# Side-chain swaps in a minibinder against a Bacillus licheniformis repeat protein

The target was a tetratricopeptide repeat protein from Bacillus licheniformis, possibly a single domain of it: MYHILRAFKIYNNHELYTVRKIQCLFVIAGNYDDLMRHDKALPHLENALELAIEIDNKRLISSAYFNIANCHECMGDIDAAVEYAEKAVEINLKEEYNNLPQSLYYSTQLLFKQKNYERAIEIFLIG

The starting design was a minibinder of 63 residues: PFYFFVFLMALLSSDNSDDDEKEVKKLLNDEQKDEFDAAVKRFRKNPDRGRFSFFSFFHFFSD

Folding the sequences together gives this model.
Amino acid sequence: MYHILRAFKIYNNHELYTVRKIQCLFVIAGNYDDLMRHDKALPHLENALELAIEIDNKRLISSAYFNIANCHECMGDIDAAVEYAEKAVEINLKEEYNNLPQSLYYSTQLLFKQKNYERAIEIFLIG
Amino acid sequence: PFYFFVFLMALLSSDNSDDDEKEVKKLLNDEQKDEFDAAVKRFRKNPDRGRFSFFSFFHFFSD
């Protein structure tokens, strides 16, 4: 019993520190984005994604995908932006998160920037 | 069909909305074009109401 309680206490502290590290990485990346240094923001966002996957935190994974998509958009890589934005939509849909409409809105704007009207219509008008 | 308002908001808020609208219409059949034109006209008459309805739509239909 004592060893199980110690292991549980260590596990909870590890997950809490990992969440805080992810949040710090989002803040660091945001600062680089404000400086128009998106190329330096992206590695921090990718590290945040890796950590979010490690602890299986679906909400933080979705947030990381959204932030990576926005970073790619700012760098002019619309194809990559669409890819990551749709990954965020997939999680928000499956988990029934209430930010699904906002993630759909963003993904659709990216599809129009990509000139991929067929995909946009397929998702909303034909389905 | 539940998220048609999201599509319309994204389309009409785009930087090249007039061009994007034209390209979308090319991919629609005649019945869909009529429904699309009516929705665009309604949204442009009340753009703030459309955005307000966007939040109400998701709150009302998400449950």

The site lay on helices near the target's C-terminal end. Binder helix 1 ran across a largely nonpolar face formed by the target's L104, Y105, T108, F112, A120, I121, F124 and L125. Binder helix 2 lay against the target's Y117, E118 and I121, while helix 4 reached the target's P101.

Every structure and every statement about binding here came from computer prediction, with nothing measured. Each trial applied one or more swaps to the best design so far, initially the starting design, and was compared with it. Swaps always refer to binder residues.

## Helix 1 and the nonpolar face

Trial 1, Y3F+A10V+E23K+F58I, underperformed in silico. The binder's Y3 had rested on the target's L104 and F124, A10 on Y105 and T108, E23 on Y117, and F58 on P101. The variant could not be placed reliably on the target, so its contacts were unknown. Crowding from the larger valine or the charge reversal at position 23 might have contributed, but no swap could be singled out.

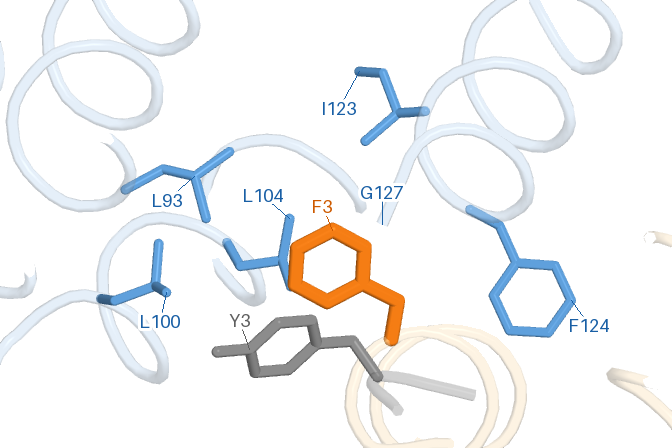
Y3F near the target's L100, L104 and F124, with the old side chain in gray, the new one in orange and target residues in blue. In every panel, a dashed line is a polar contact in that particular model; a bond that most other predictions lack is treated as absent in the text.

Trial 2, Y3E+F7K, was predicted to impair binding. The binder's F7 had sat among the target's F112, A120, I121 and F124, next to where Y3 met L104 and F124. Both aromatic rings gave way to charged groups, and no dependable pose emerged. Burying a charge means stripping away its water, a cost this greasy surface probably could not repay.

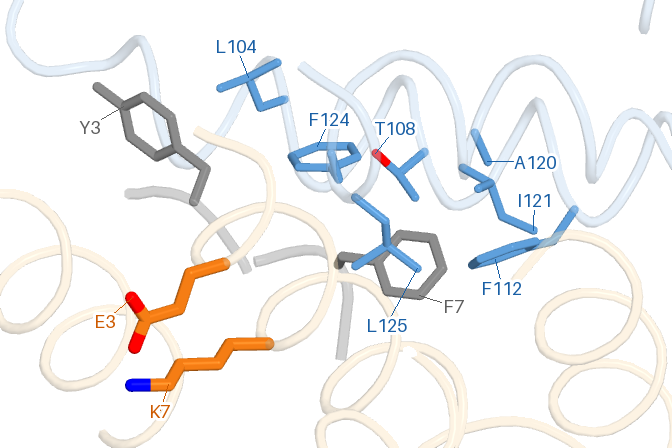
Y3E+F7K laid onto the earlier pose, near the target's L104, F112, I121 and F124.

In trial 3, M9I made no appreciable difference in silico. The binder's methionine had leaned on the target's Y105, which the shorter, branched isoleucine only grazed. Elsewhere, the backbone of binder A10 gained a hydrogen bond to the target's Q109, and binder F61 met N98. Close packing from position 9 appeared dispensable, and the starting design was retained.

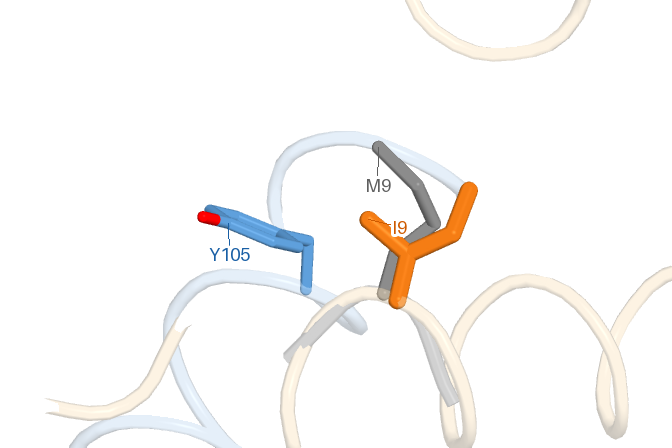
M9I beside the target's Y105.

Trial 4, M9K+A10I+L27V+F58W, was predicted to destabilize the complex severely. It put a charge beside the target's Y105, enlarged the alanine facing Y105 and T108, shortened the leucine lying on Y117, E118 and I121, and brought a bulkier ring to P101. With no trustworthy pose, the cause stayed open, although A10I again added a branched side chain where space may have been tight.

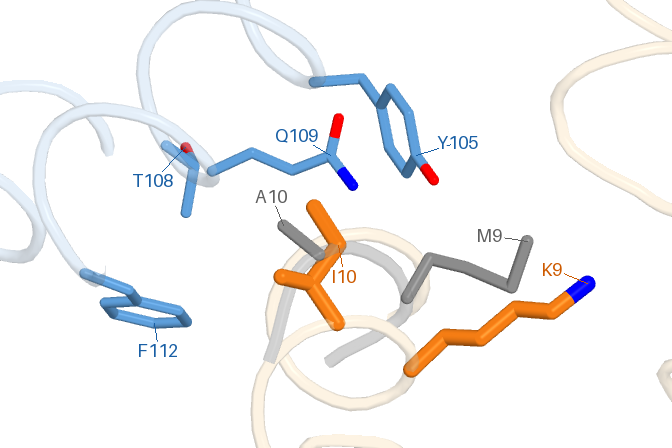
M9K+A10I near the target's Y105, T108, Q109 and F112.

Trial 5 tested F7K alone, and it underperformed by a wide margin in silico. Losing the binder's ring among the target's F112, A120, I121 and F124 was enough to leave the complex without a convincing pose. Lysine has neither the flat surface nor the neutrality of phenylalanine, which suggested that F7 served as a hydrophobic anchor. The milder result of trial 2 was weak evidence of any rescue by Y3E, since neither variant docked reliably.

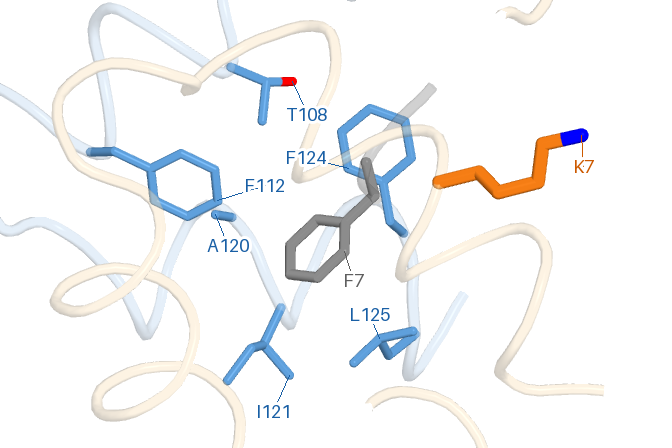
F7K laid onto the earlier pose, among the target's F112, A120, I121 and F124.

## Helix 4 and the flanks of helix 1

With F55Y in trial 6, predicted binding stayed about level. Neither residue kept steady contact with the target, so the added hydroxyl had no evident partner. The target's F124 gained the binder's F4 as a neighbor while losing Y3 and V6, and binder V24 left the target's Y117. The swap was not kept.

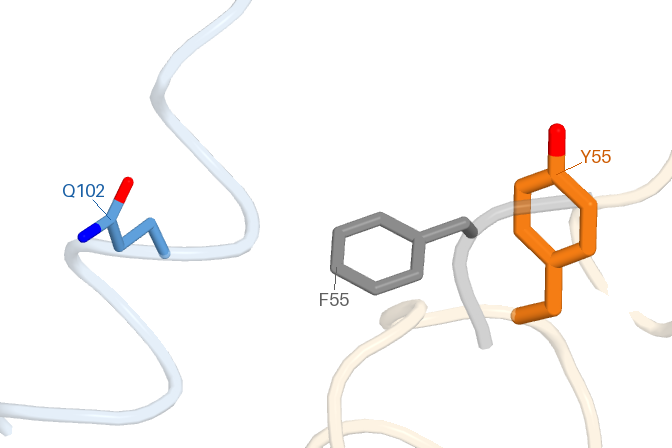
F55Y with the target's Q102.

Trial 7, F58M, was likewise neutral in silico and was set aside. The binder's phenylalanine had covered the target's P101, whereas the flexible methionine settled against Q102. Binder V24 again lost touch with the target's Y117. Position 58 apparently did not need an aromatic ring.

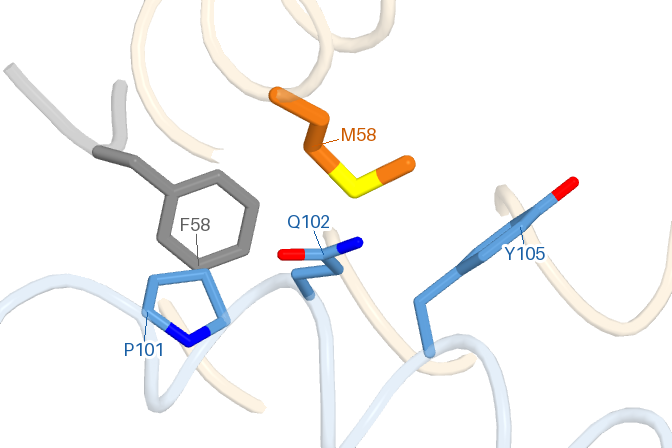
F58M near the target's P101, Q102 and Y105, with the old binder laid onto the new pose.

Trial 8, P1S+L11M, was predicted to improve binding. Neither proline nor serine at the binder's N-terminus held onto the target, and methionine at position 11 lay against the target's F112 as leucine had. Nearby, binder A10 gained packing with the target's Q109 and F112, while F4 met F124 and V6 left it. The unbranched methionine may have let helix 1 settle more closely, though the swaps were not tested separately. Both were carried forward in the new best design so far.

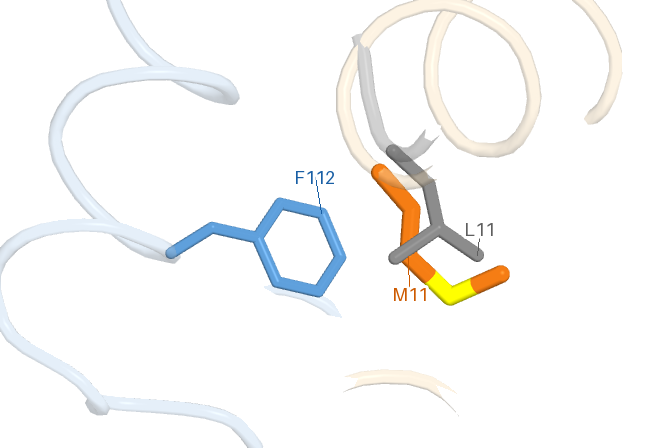
L11M against the target's F112.

Trial 9, F4Y+V6L+F7V+L27H, fell far behind that design in silico. Binder F4 had been touching the target's F124, and V6 its L104 and Y105, while F7 and L27 flanked its I121. The variant had no reliable placement. Valine is nonpolar but much smaller than phenylalanine, so underfilling the F7 site was a plausible cause, entangled with the other swaps.

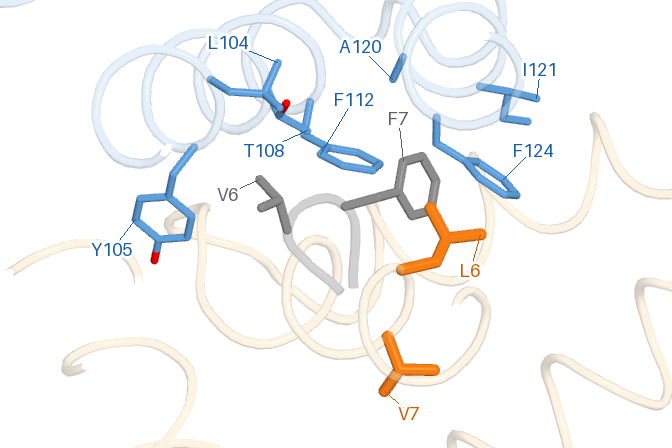
V6L+F7V laid onto the earlier pose, near the target's L104, Y105, F112 and F124.

In trial 10, F61A left the predicted stability of the complex essentially unchanged. The binder's ring had rested on N98 in a target loop, and alanine made no lasting contact. A phenyl ring against a polar amide at the rim probably contributed little. The swap was not adopted at this point.

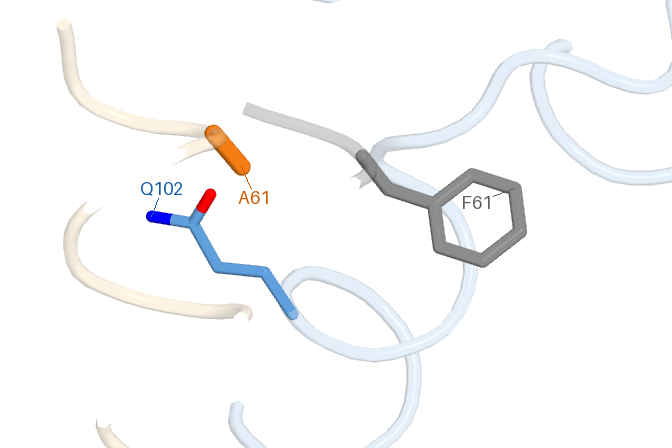
F61A with the target's Q102, the old binder laid onto the new pose.

S62A, in trial 11, neither improved nor impaired predicted binding to any clear degree. Neither serine nor alanine engaged the target steadily from this spot at the end of binder helix 4, so removing the hydroxyl broke no interface contact. Serine stayed.

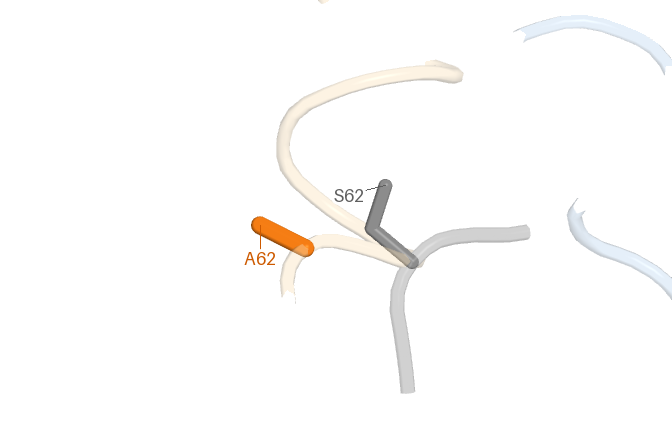
S62A with the old binder laid onto the new pose and no target residue close enough to draw.

Trial 12, V6I+D34K+F58L+F61A, outperformed the best design so far in silico. Isoleucine at binder position 6 kept valine's contacts with the target's L104 and Y105 and also reached P101, plausibly through its extra carbon. L58 held the target's P101 but gave up Q102, A61 just brushed N98 and P101, and position 34 in helix 3 had no steady contact with either charge.

Around the target's Y105, binder F55 moved in as M9 packing and an S13 hydrogen bond disappeared, and binder Y3 left the target's F124. F61A had been neutral alone, which pointed to the other swaps or their combination. All four were carried forward.

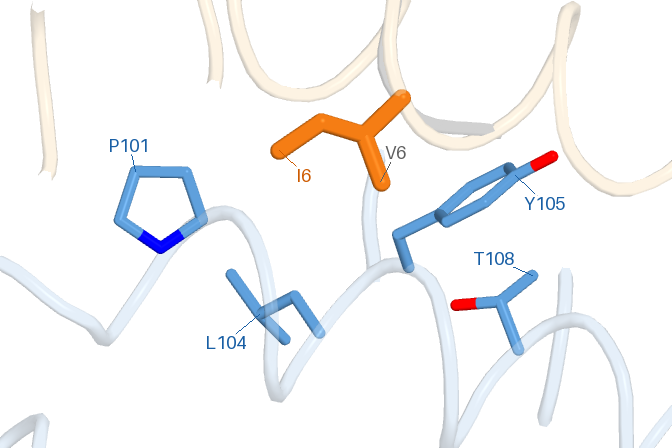
V6I among the target's P101, L104, Y105 and T108.

## Helix 2 and the binder's C-terminus

Trial 13, F4L+F7I+D20E+S62N, was predicted to impair binding sharply. Binder L4 still met the target's F124, but I7 kept only I121 and F124, losing F112 and A120. E20 stayed against the target's F112 and Y117 without aspartate's hydrogen bond to Y117, and binder I6 slipped off P101. N62 gained packing on the target's N99 and a hydrogen bond to Q102. That gain at the rim was seemingly outweighed by the losses at positions 7 and 20.

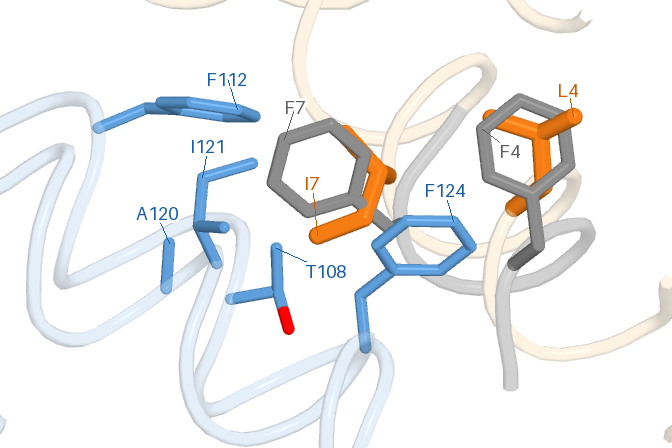
F4L+F7I near the target's F112, A120, I121 and F124.

For trial 14, E23N+L27N, the prediction was a strongly destabilized complex. Binder N23 still touched the target's Y117, but N27 retained only I121, whereas leucine had also covered Y117 and E118. New contacts from binder Y3 to the target's L100, and from M9 and S13 to Y105, did not compensate. A small polar amide was probably a poor substitute for leucine here, although the lost charge at position 23 might also have mattered.

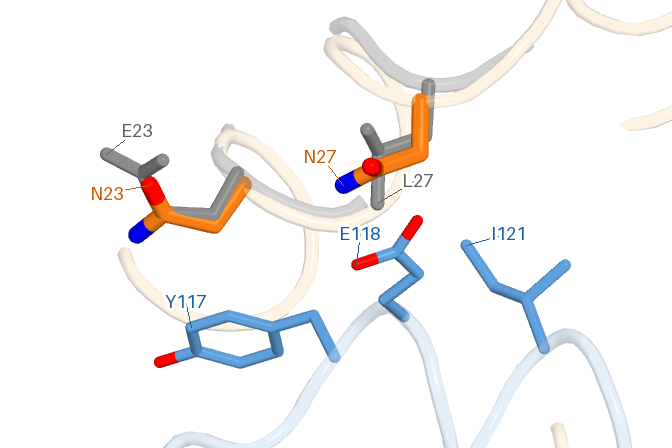
E23N+L27N facing the target's Y117, E118 and I121.

Trial 15, D63Q, was predicted to stabilize the complex. The binder's terminal aspartate had only skimmed the target's N98. With glutamine in its place, both residue 63 and its neighbor S62 formed backbone hydrogen bonds to N98. Removing a negative side chain beside the terminal carboxylate may have helped the tail lie against the target loop. This variant became the best design so far.

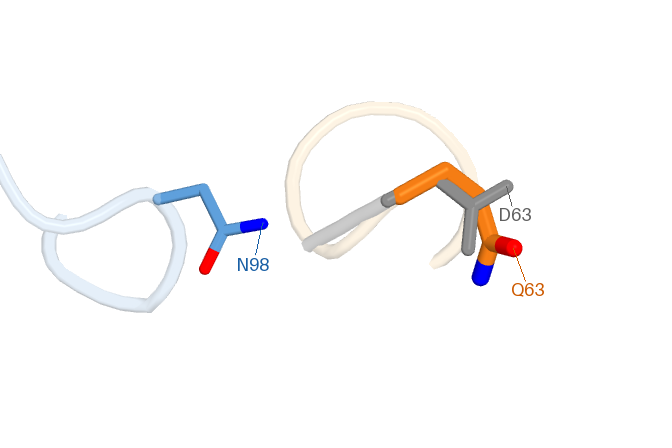
D63Q beside the target's N98.

## The patch around F112, Y117 and I121

Trial 16, F4P+I6E+D20E+L27H, underperformed badly in silico. Proline, which tends to disrupt helices, scarcely reached the target's F124, and binder E6 lost isoleucine's hold on P101, L104 and Y105. E20 kept the hydrogen bond to the target's Y117 but left F112, while H27 retained leucine's neighbors.

The whole binder also shifted. Its L8 met the target's F112 and F124 and its M11 met Y105, as Y3 left L104 and F7 left F112 and A120. The swaps in helix 1 may have driven this displacement, but none was isolated.

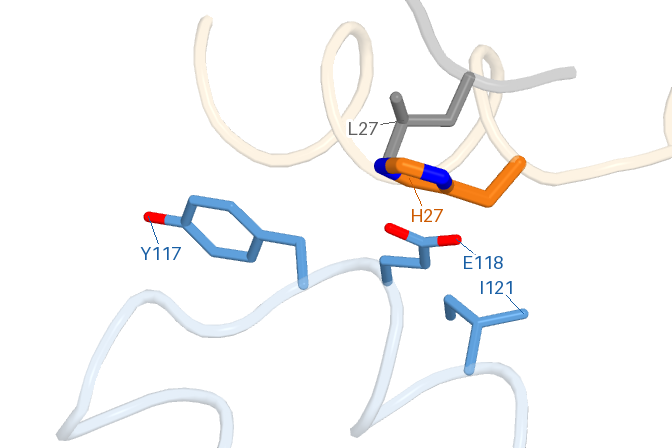
L27H against the target's Y117, E118 and I121.

Y3F+F7E+V24F+L28F, in trial 17, was predicted to impair binding heavily, and it yielded no credible pose. Binder Y3 had lain against the target's L104, I126 and G127, V24 against F112 and I121, and L28 lightly against I121 and F124. The added rings at positions 24 and 28 may have crowded that surface. Glutamate also put a charge at position 7, where lysine alone had been enough to lose the pose.

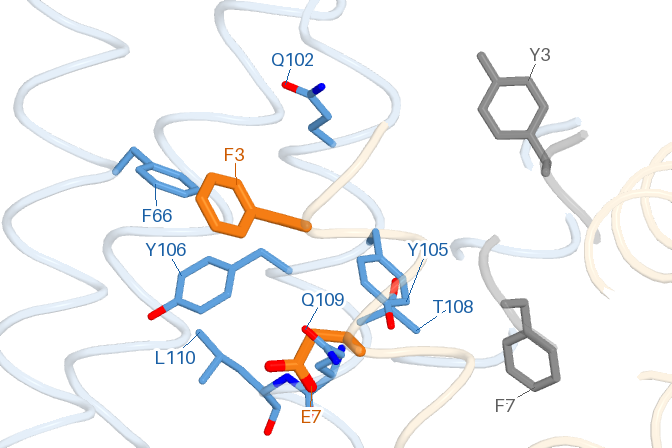
Y3F+F7E laid onto the earlier pose, with the target's Q102, Y105, Y106 and Q109.

Trial 18, F7Y+M11I+D20E+L27R, greatly underperformed in silico and could not be docked with confidence. Binder F7, M11 and D20 had all converged on the target's F112, with L27 nearby on Y117, E118 and I121. Tyrosine preserved the ring but added a hydroxyl in nonpolar surroundings, and arginine brought a charge beside I121. Either could have been costly, as could the reshaped side chains at positions 11 and 20.

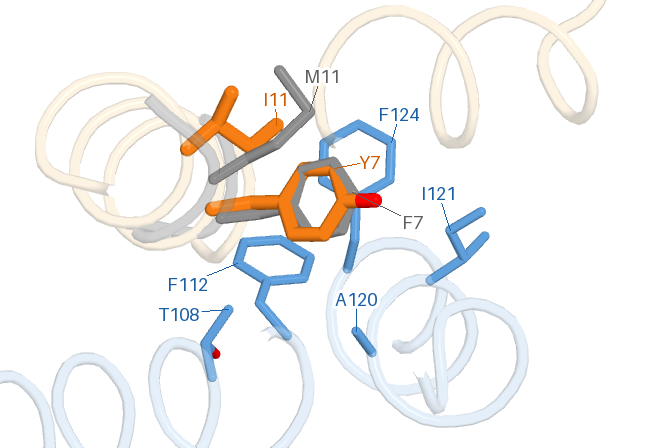
F7Y+M11I near the target's F112, A120, I121 and F124.

In trial 19, D20H alone was predicted to destabilize the complex markedly. Histidine kept aspartate's packing on the target's F112 and Y117 and its hydrogen bond to Y117, so the local contacts did not explain the drop. Farther off, binder A61 traded packing on the target's P101 for a backbone hydrogen bond to N98, and S62 lost its own. Aspartate's charge may have suited the target's nearby K115. Since every variant with glutamate here also did poorly, albeit alongside other swaps, its short length may have mattered too.

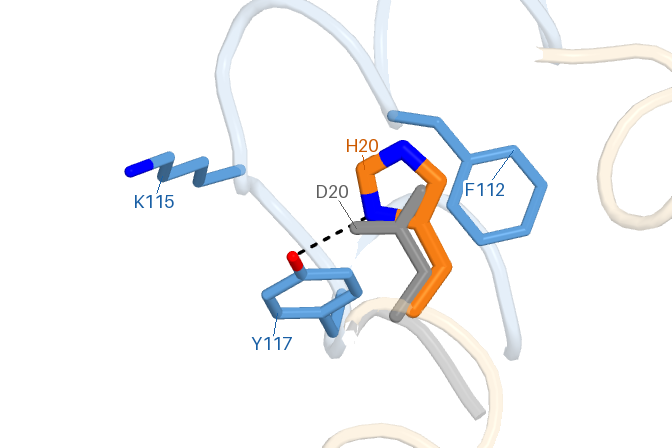
D20H near the target's F112, K115 and Y117.

## What this target wants from a binder

The best design overall came from trial 15 and carried P1S+V6I+L11M+D34K+F58L+F61A+D63Q. It far outperformed the starting design in silico, and its interface was modelled with confidence.

Its sequence was: SFYFFIFLMAMLSSDNSDDDEKEVKKLLNDEQKKEFDAAVKRFRKNPDRGRFSFFSFLHFASQ

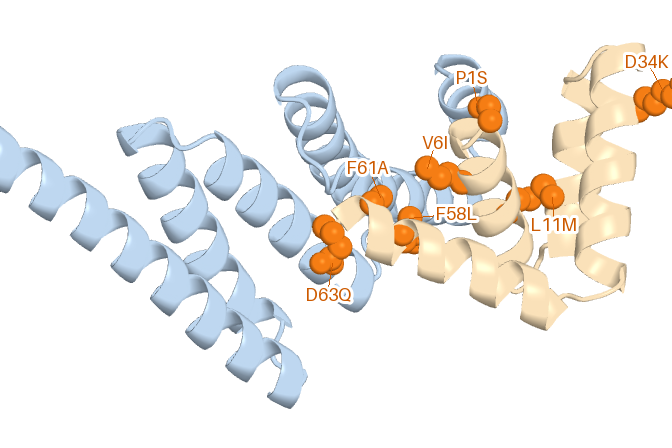
The whole final complex, with the target in pale blue, the binder in pale orange and side chains that differ from the start as orange spheres.

The predictions favored a nonpolar face on binder helix 1, centered on phenylalanine at position 7 among the target's F112, A120, I121 and F124. Around it sat the aromatic Y3 and F4, isoleucine at 6 against the target's P101, L104 and Y105, a small alanine at 10, and methionine at 11 against F112. On helix 2, they favored aspartate at 20, hydrogen-bonded to the target's Y117, and leucine at 27 across Y117, E118 and I121. The evidence was most direct for positions 7 and 20, where single swaps caused large predicted losses.

The rim was more forgiving in the models. Binder positions 9, 55, 58, 61 and 62 each tolerated a swap, and helix 4 covered the target's P101, Q102 and Y105 with help from a leucine at 58. A neutral glutamine at 63 was preferred to aspartate, with the tail's backbone bonding to the target's N98.

The predictions argued against lysine at binder position 7 and histidine at 20. Less directly, because the swaps came in groups, they disfavored other replacements at either position, charges at 3 and 6, proline at 4, extra bulk at 10 and 24, and smaller or polar side chains at 27.